Engineer: The target is the ubiquitin-like domain-containing protein from Jimgerdemannia flammicorona, with this sequence: MSAANGQDDEKLRDNKFNPSPDDISIKFRLLDGNVTSLVFKKSTTLTLVYDKLDRGFNSGGAIYTLSRLIDKEEYDDLTDRDEETLEELGIREGSELIMVKSP

The starting nanobody, numbered sequentially like the target, is: QVQLVESGGGLVQAGGSLRLSCAASGSTFSLITMGWYRQAPGKQRELVATIRPLGSTNYADSVKGRFTISRDNAKNTVYLQMNSLKPEDTAVYYCRHKGGTRDDPGDYWGQGTQVTVSS

Folding the sequences together gives this model.
């Protein structure tokens, strides 16, 4: 990782309450194709991740799913795992999730 | 453990309205995402609306602007207000909690409620 993200990664936090080792930064590919990074605790459930995305990053209100990038071109669909935590899902610092619109 | 009972379906003319209710029993209703699904004969079951614990909602393109999902956490109930109904909305409607884990994927469904929209 570049030096810009080390101990200064605290500047990436959207809140100022607690830069802890339980915080992970996750990259999201949004429905509009833009990419953003958001910080969550490892104990955050996928339900709350959906809620965060819906409030700030899904202005159209479309139904969508999330998929996790596993490898260069391989993705893992996270549908129906909403009660798992990010840690239980295997989502780590720097993981990439993709919003995929449902019809 | 969690039981879901849908009600409010019926026969209605095109352009009409119906309101579906889904009563949930269980201790965690306020913490889970609820969804309404529908299944017409010969078609796959489809998700038409979701509502998350903090109140955000999502809709399928086919119902956006006509259907409204809501929840009353004090009554453990989710609603689907269906306006401007079309014959294409004819289906059995199911509510489902969208909570789940790898070990318990949350595949519990109610019996459904029939909605029939006549032309």
């Amino acid at each position: 990782m570049s030096a810009a993200n080390g101990q200064d990664d605290e500047k990436l936090r959207d809140n100022k309450f607690n830069p802890s080792p339980d915080d992970i930064s996750i990259k999201f590919r949004l429905l509009d194709g833009n990419v953003t990074s958001l910080v969550f605790k490892k104990s955050t459930t996928l339900t709350l991740v959906y809620d965060k995305l819906d409030r700030g990053f899904n202005s159209g209100g479309a139904i969508y799913t999330l998929s996790r990038l596993i490898d260069k071109e391989e993705y893992d669909d996270l549908t129906d795992r909403d009660e798992e935590t990010l840690e239980e899902l295997g989502i780590r610092e720097g993981s990439e999730l993709i919003m995929v619109k449902s019809p | 453990q969690v039981q879901l009972v849908e009600s409010g379906g019926g026969l209605v003319q095109a352009g009409g309205s119906l309101r579906l209710s889904c009563a949930a029993s269980g201790s965690t209703f306020s913490l889970i995402t609820m969804g309404w699904y529908r299944q017409a004969p010969g078609k796959q079951r489809e998700l038409v609306a979701t509502i998350r614990p903090l109140g955000s909602t999502n809709y399928a393109d086919s119902v956006k602007g006509r259907f409204t999902i809501s929840r009353d956490n004090a009554k453990n109930t989710v609603y689907l207000q269906m306006n401007s109904l079309k014959p294409e909305d004819t289906a059995v409607y199911y509510c489902r909690h969208k909570g789940g884990t790898r070990d318990d994927p949350g595949d519990y469904w109610g019996q459904g409620t029939q909605v029939t929209v006549s032309s």

Analyst: All structures and binding outcomes here are computational predictions, and none has been measured.

Engineer: What happens on changing the binder's arginine 102 to tyrosine?

Analyst: Predicted binding is greatly reduced. In the starting design, this CDR3 arginine hydrogen-bonds through its backbone to the target's Glu84, and sits near the like charge of target Arg81. Tyrosine would remove that repulsion, yet the variant has no reliable docked structure. A flexible, positive side chain may suit this largely acidic stretch better than a neutral ring.

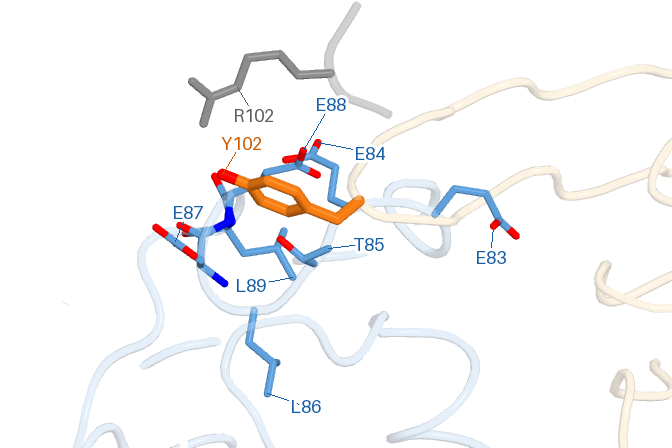
Arginine 102 to tyrosine, laid onto the earlier pose near target Glu83, Glu84 and Glu88, with the old side chain gray, the new one orange and target residues blue. Only one of the repeated predictions is pictured each time, with dashes for its possible hydrogen bonds; some don't hold up in repeat predictions, and the text doesn't count them.

Engineer: And arginine 102 to glutamine?

Analyst: It scores below the starting design, though less drastically, and its placement is also uncertain. Glutamine is flexible and polar but uncharged. Since both replacements remove the charge, I infer that it is useful here despite the target's nearby Arg81.

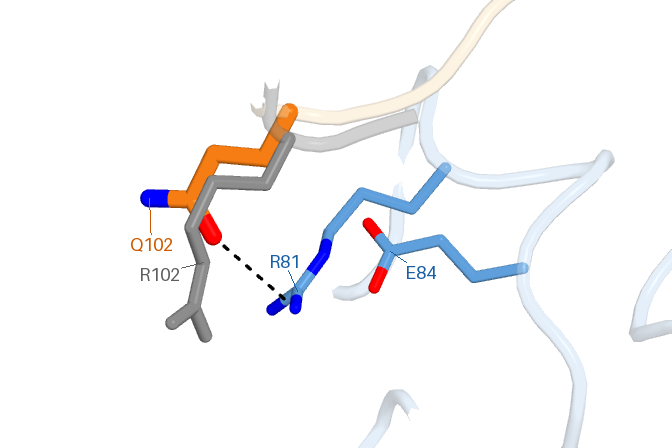
Arginine 102 to glutamine, with target Arg81 and Glu84.

Engineer: How does arginine 52 to histidine fare?

Analyst: Predicted binding is sharply reduced. The binder's Arg52, in CDR2, lies against Tyr50, Asp51 and Asp54 on a target helix and forms a salt bridge with Asp54. Histidine is shorter and mostly neutral, so it probably cannot replace that pairing. No dependable pose emerges for it.

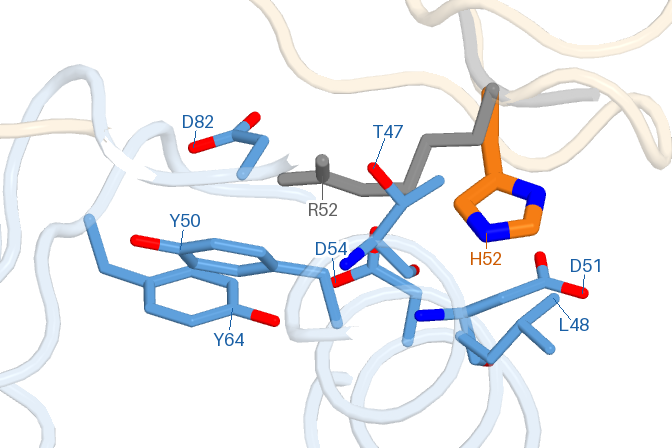
Arginine 52 to histidine, laid onto the earlier pose beside target Tyr50, Asp51 and Asp54.

Engineer: What about isoleucine 32 to valine together with threonine 101 to tryptophan?

Analyst: Predicted binding is essentially unchanged, so the starting design remains the incumbent. In CDR1, Ile32 only grazes the target's Glu83, and valine has no lasting contact. In CDR3, Thr101 rests against target Glu83 and Glu84, whereas tryptophan just brushes Glu83. The binder's Gly100 loses its backbone hydrogen bonds to target Asp82 and Glu83, while its Arg102 escapes the repulsion from Arg81. Those effects may offset each other, but the two mutations cannot be separated.

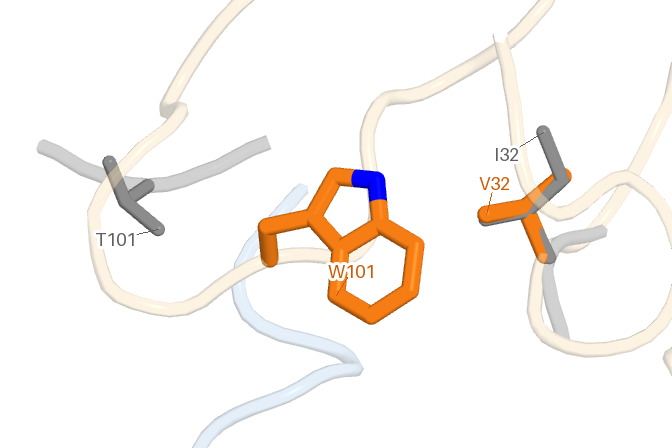
Threonine 101 to tryptophan and isoleucine 32 to valine, with the old binder laid onto the new pose and no target residue close enough to draw.

Engineer: What does leucine 54 to glycine do?

Analyst: That design scores far below the incumbent. The binder's Leu54, in CDR2, lies against Asp51 of the target helix. Glycine removes the side chain and loosens the backbone, and either could explain why the complex no longer settles into a credible arrangement.

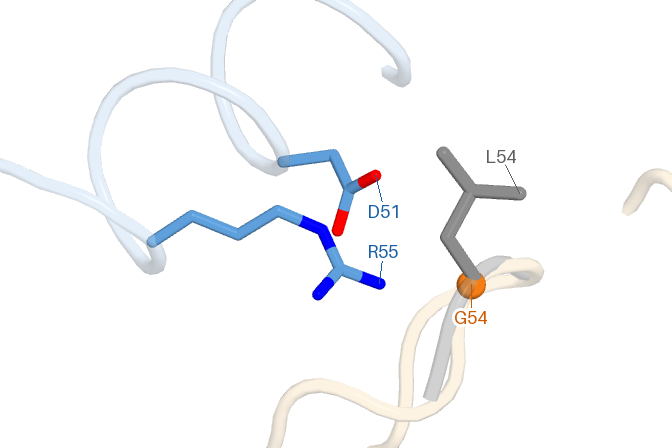
Leucine 54 to glycine, laid onto the earlier pose near target Asp51 and Arg55.

Engineer: And leucine 54 to arginine?

Analyst: Again predicted binding is heavily reduced, with no trustworthy pose. Arginine could in principle pair with the target's Asp51, but that helix also carries Arg55. Taken with glycine, this suggests that leucine's nonpolar shape matters more than a chance at a salt bridge.

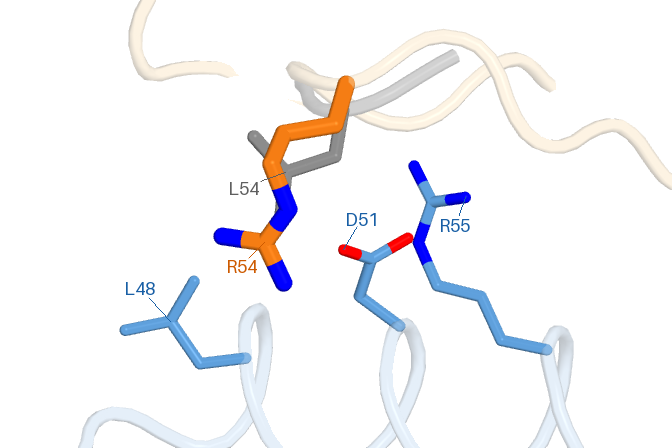
Leucine 54 to arginine, laid onto the earlier pose near target Leu48, Asp51 and Arg55.

Engineer: Where does serine 56 to glutamine land?

Analyst: Far below the incumbent in score. The binder's Ser56, also in CDR2, hydrogen-bonds to the target's Asp51. Glutamine can form such bonds too, but may be too long this close to the helix. Its pose is too uncertain to check that.

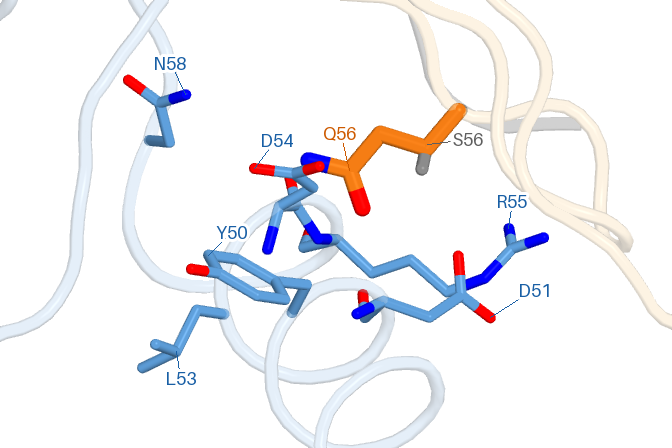
Serine 56 to glutamine, laid onto the earlier pose near target Asp51, Asp54 and Arg55.

Engineer: What comes of asparagine 58 to tyrosine?

Analyst: Predicted binding is strongly reduced. This CDR2 asparagine hydrogen-bonds to the target's Asp54 and the backbone of Ala62, and nestles against Ala62 and Ile63 in a target loop. The tyrosine design has no convincing placement, perhaps because a ring cannot fit between helix and loop.

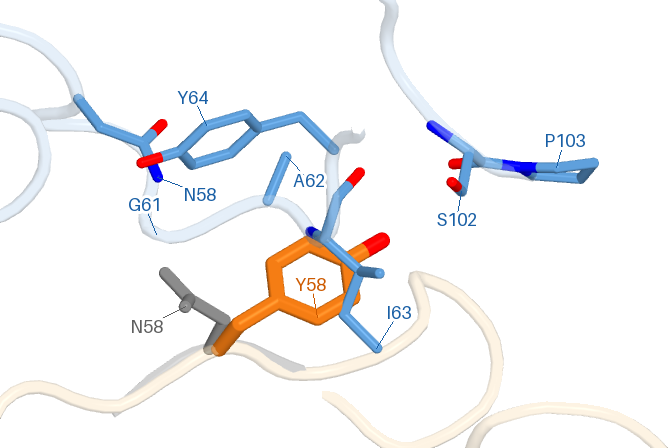
Asparagine 58 to tyrosine, laid onto the earlier pose near target Gly61, Ala62, Ile63 and Tyr64.

Engineer: And threonine 57 to valine?

Analyst: It scores far below the incumbent and cannot be docked with confidence. The binder's Thr57 makes only a glancing contact with target Gly61, so the contacts don't explain this. Valine trades a hydroxyl for a methyl, and that hydroxyl may help shape CDR2.

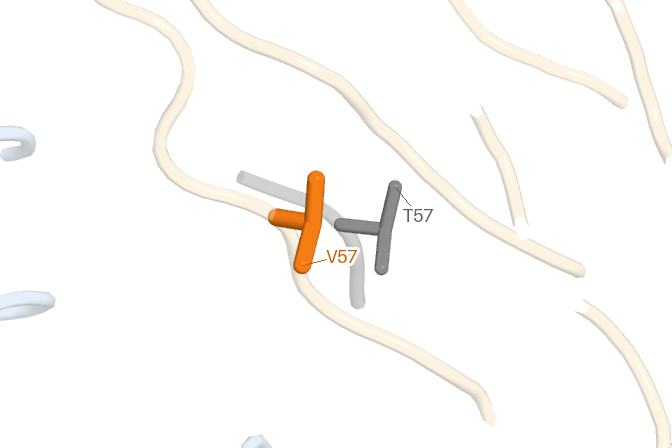
Threonine 57 to valine, with no target residue close enough to draw.

Engineer: How about aspartate 103 to proline?

Analyst: Predicted binding is improved, and this becomes the incumbent. Neither residue at this CDR3 position keeps contact with the target. Next door, however, the binder's Arg102 gains a salt bridge with target Glu88 and a hydrogen bond to the backbone of Glu83. The binder's Ser56 loses its bond to Asp51, and Gly100 its backbone bonds to Asp82 and Glu83. Proline may help indirectly, by restraining the loop and removing a negative charge near an acidic surface.

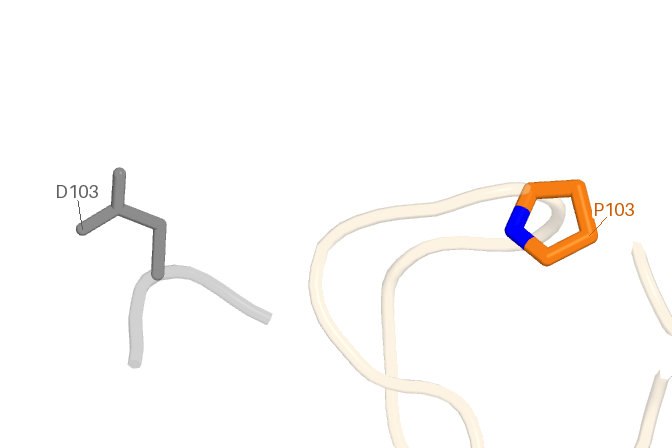
Aspartate 103 to proline, with the old binder laid onto the new pose and no target residue close enough to draw.

Engineer: With Pro103 in place, what does asparagine 58 to tryptophan give?

Analyst: A large reduction in predicted binding. In the incumbent, the binder's Asn58 still hydrogen-bonds to target Asp54 and lies against Ala62 and Ile63. Tryptophan, like tyrosine, yields no reliable complex, which fits the idea that space is tight.

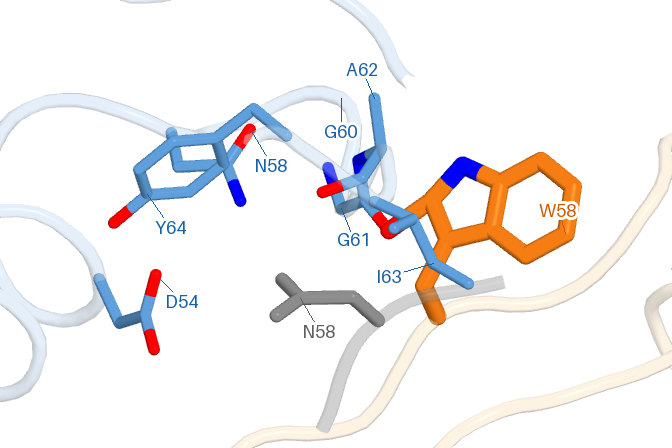
Asparagine 58 to tryptophan, with target Asp54, Gly61, Ala62 and Ile63.

Engineer: What about tyrosine 59 to glutamate?

Analyst: The design scores below the incumbent. The binder's Tyr59, in CDR2, forms backbone-to-backbone hydrogen bonds with the target's Gly61 and Ile63, and glutamate keeps only the one to Gly61. A charged side chain may support this backbone pairing less well, and extra negative charge may be unwelcome near the target's acidic residues.

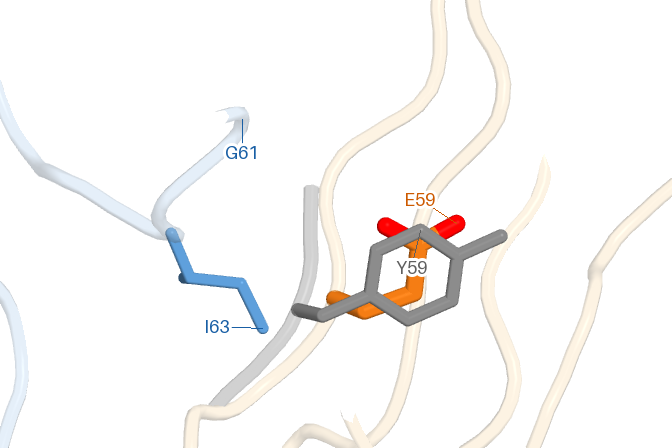
Tyrosine 59 to glutamate, with target Gly61 and Ile63.

Engineer: And asparagine 58 to glycine?

Analyst: This one scores above the incumbent and replaces it. Glycine gives up the hydrogen bond to target Asp54, and snug contact with Ala62 and Ile63 becomes a light touch along Gly61, Ala62 and Ile63. Contacts alone don't account for the gain. Given the two aromatic variants, I infer that the site is crowded and that even asparagine costs more than its hydrogen bond returns.

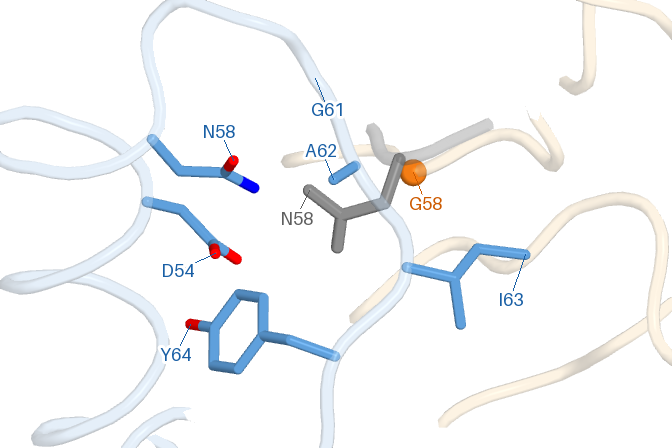
Asparagine 58 to glycine, with target Asp54, Gly61, Ala62 and Ile63.

Engineer: On the design carrying Pro103 and Gly58, how does leucine 54 to asparagine do?

Analyst: Predicted binding is severely reduced. Leucine still rests on the target's Asp51, while asparagine leaves the pose unresolved. Asparagine is close to leucine in size but polar, so together with glycine and arginine it points to a need for nonpolar packing here.

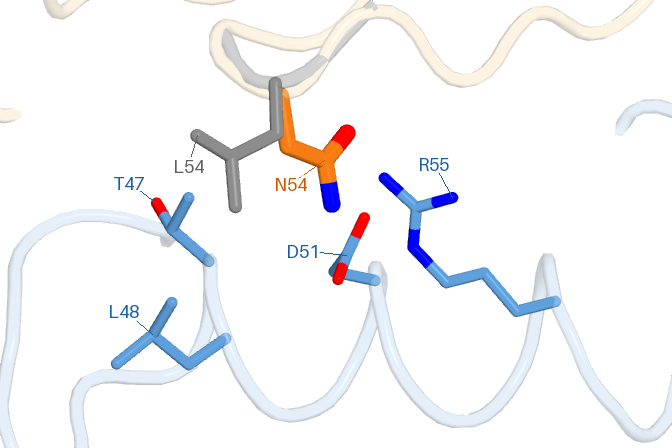
Leucine 54 to asparagine, laid onto the earlier pose near target Leu48, Asp51 and Arg55.

Engineer: What happens with serine 56 to histidine?

Analyst: It scores below the incumbent. The binder's Ser56 now touches and hydrogen-bonds to target Asp54. Histidine bonds to Asp51 instead and spreads across Asp51, Asp54 and Arg55. The wider contact doesn't pay, possibly because, as with glutamine, the side chain is too large for a close fit.

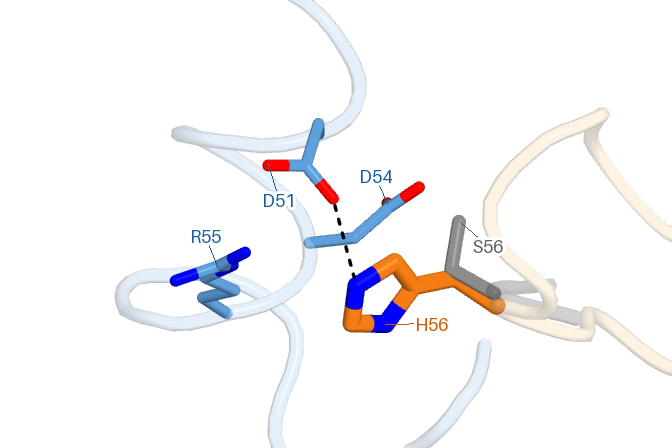
Serine 56 to histidine, with target Asp51, Asp54 and Arg55.

Engineer: And serine 56 to threonine?

Analyst: Predicted binding is improved, so Thr56 joins Gly58 and Pro103 in the incumbent. Threonine keeps the hydrogen bond and packing with target Asp54 and adds contact with Arg55. The binder's Arg52 also gains packing against Asp54. Unlike glutamine or histidine, threonine preserves the short reach of serine's hydroxyl, and its extra methyl probably fills a little space along the helix.

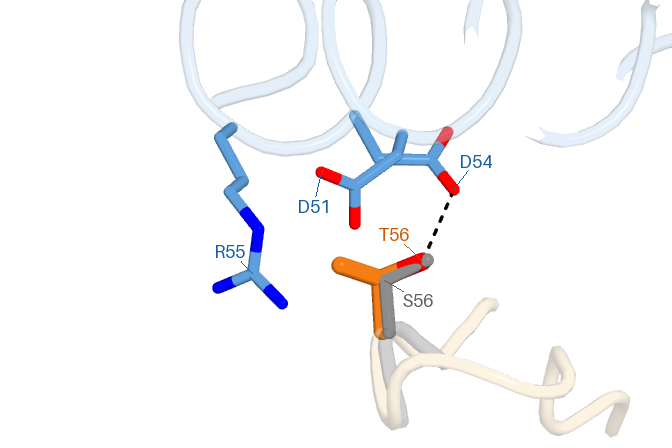
Serine 56 to threonine, with target Asp51, Asp54 and Arg55.

Engineer: What about glycine 58 to asparagine combined with glycine 100 to alanine?

Analyst: The pair scores far below the incumbent. The restored asparagine presses on target Gly61, Ala62 and Ile63 and hydrogen-bonds to the target's own Asn58. In CDR3, Gly100 skims target Asp80 and Glu83, whereas alanine sits against Glu83. Meanwhile the binder's Arg102 loses its salt bridge to Glu88 and its bond to the Glu83 backbone. Renewed crowding at 58 would fit the earlier designs, but alanine could also disturb CDR3, so neither mutation can take the blame alone.

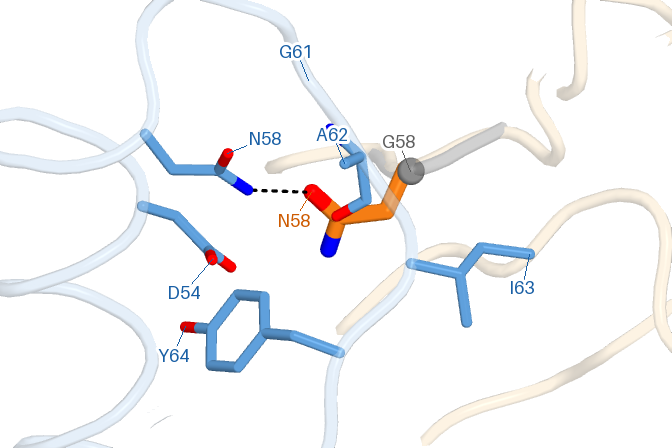
Glycine 58 to asparagine, with target Asp54, Asn58, Gly61, Ala62 and Ile63.

Engineer: How does tyrosine 59 to leucine compare?

Analyst: Predicted binding is about unchanged, and the incumbent keeps its tyrosine. Both residues make the same backbone hydrogen bond to target Gly61, although with leucine the binder's Lys64 comes near the like-charged target Lys101. The ring seems dispensable if the replacement is bulky and uncharged, which glutamate is not.

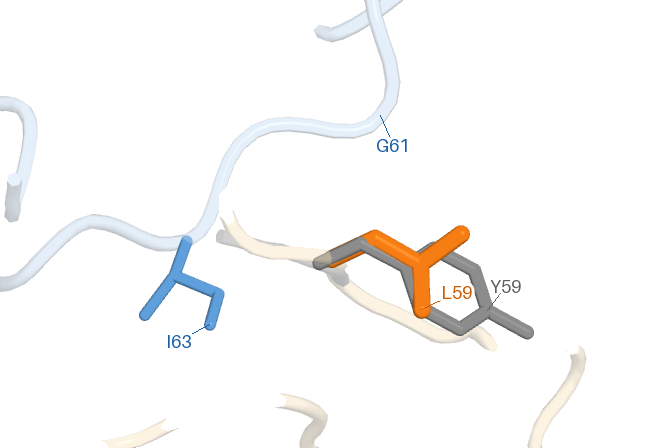
Tyrosine 59 to leucine, with target Gly61 and Ile63.

Engineer: And lysine 98 to leucine together with proline 105 to arginine?

Analyst: That design scores above the incumbent, and both CDR3 mutations are kept. Lys98 lies against target Asp80 and forms a salt bridge with it, while leucine hardly reaches it. Position 105 has no persistent target contact as either residue. The binder's Gly99 gains backbone hydrogen bonds to target Asp80 and Asp82, and its Thr50 now packs against Ile63. In exchange, binder Thr33 loses a hydrogen bond to Asp82, and Arg102 loses its links to Glu83 and Glu88. CDR3 appears to reseat itself, but neither mutation can be credited alone.

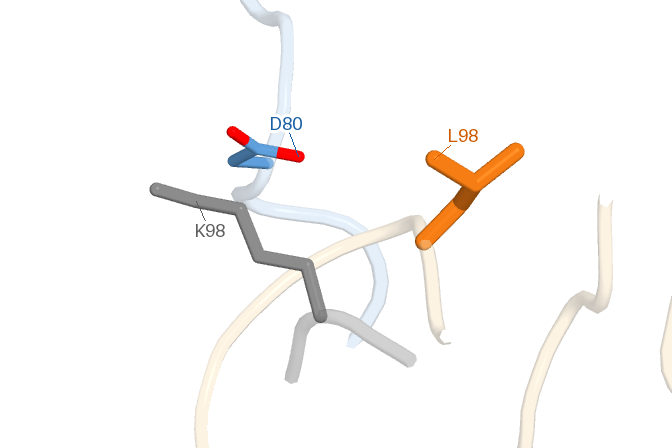
Lysine 98 to leucine, with target Asp80.

Engineer: Which design is best overall?

Analyst: That one, with Thr56, Gly58, Leu98, Pro103 and Arg105. It scores far above the start, and its interface is predicted with confidence. Its sequence is: QVQLVESGGGLVQAGGSLRLSCAASGSTFSLITMGWYRQAPGKQRELVATIRPLGTTGYADSVKGRFTISRDNAKNTVYLQMNSLKPEDTAVYYCRHLGGTRPDRGDYWGQGTQVTVSS

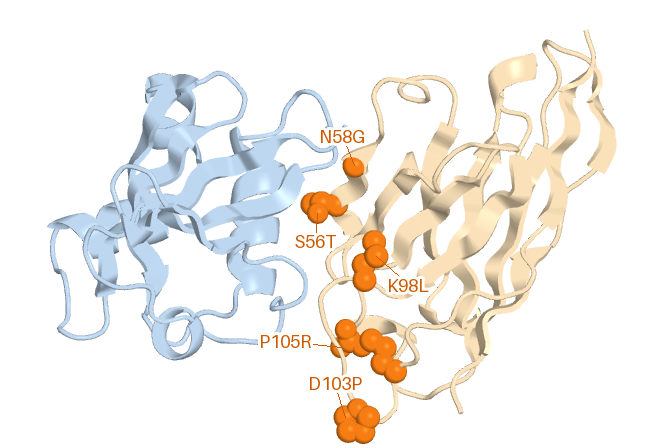
The whole final complex, with the target pale blue, the binder pale orange and side chains that differ from the start as orange spheres.

Engineer: So what does this target want from a binder?

Analyst: The predictions favor a closely fitted CDR2 against the target helix bearing Tyr50, Asp51, Asp54 and Arg55. That means binder Arg52 for a salt bridge to Asp54, nonpolar Leu54 against Asp51, and a short hydroxyl side chain at 56, preferably threonine. They also favor keeping Thr57, for reasons the contacts leave open.

Beside the target's Gly60 to Ile63 loop, they favor glycine at binder position 58 and tyrosine or leucine at 59, whose backbone pairs with Gly61. In the final model, binder Leu47 and Thr50 cover target Ile63, Lys64 bonds to the Gly60 backbone, and Asp61 pairs with target Lys101, though none of those four is tested by mutation.

In CDR3, the favored arrangement has the Gly99 backbone meeting target Asp80 and Asp82, with proline at 103 and the Leu98 and Arg105 pair. Arg102 is preferred in the starting design, although its salt bridge is absent from the final one.

The predictions argue against histidine at 52, shrinking Leu54 or making it polar, larger side chains at 56, aromatic rings at 58 and glutamate at 59. Throughout, they favor a good fit over simply adding contacts.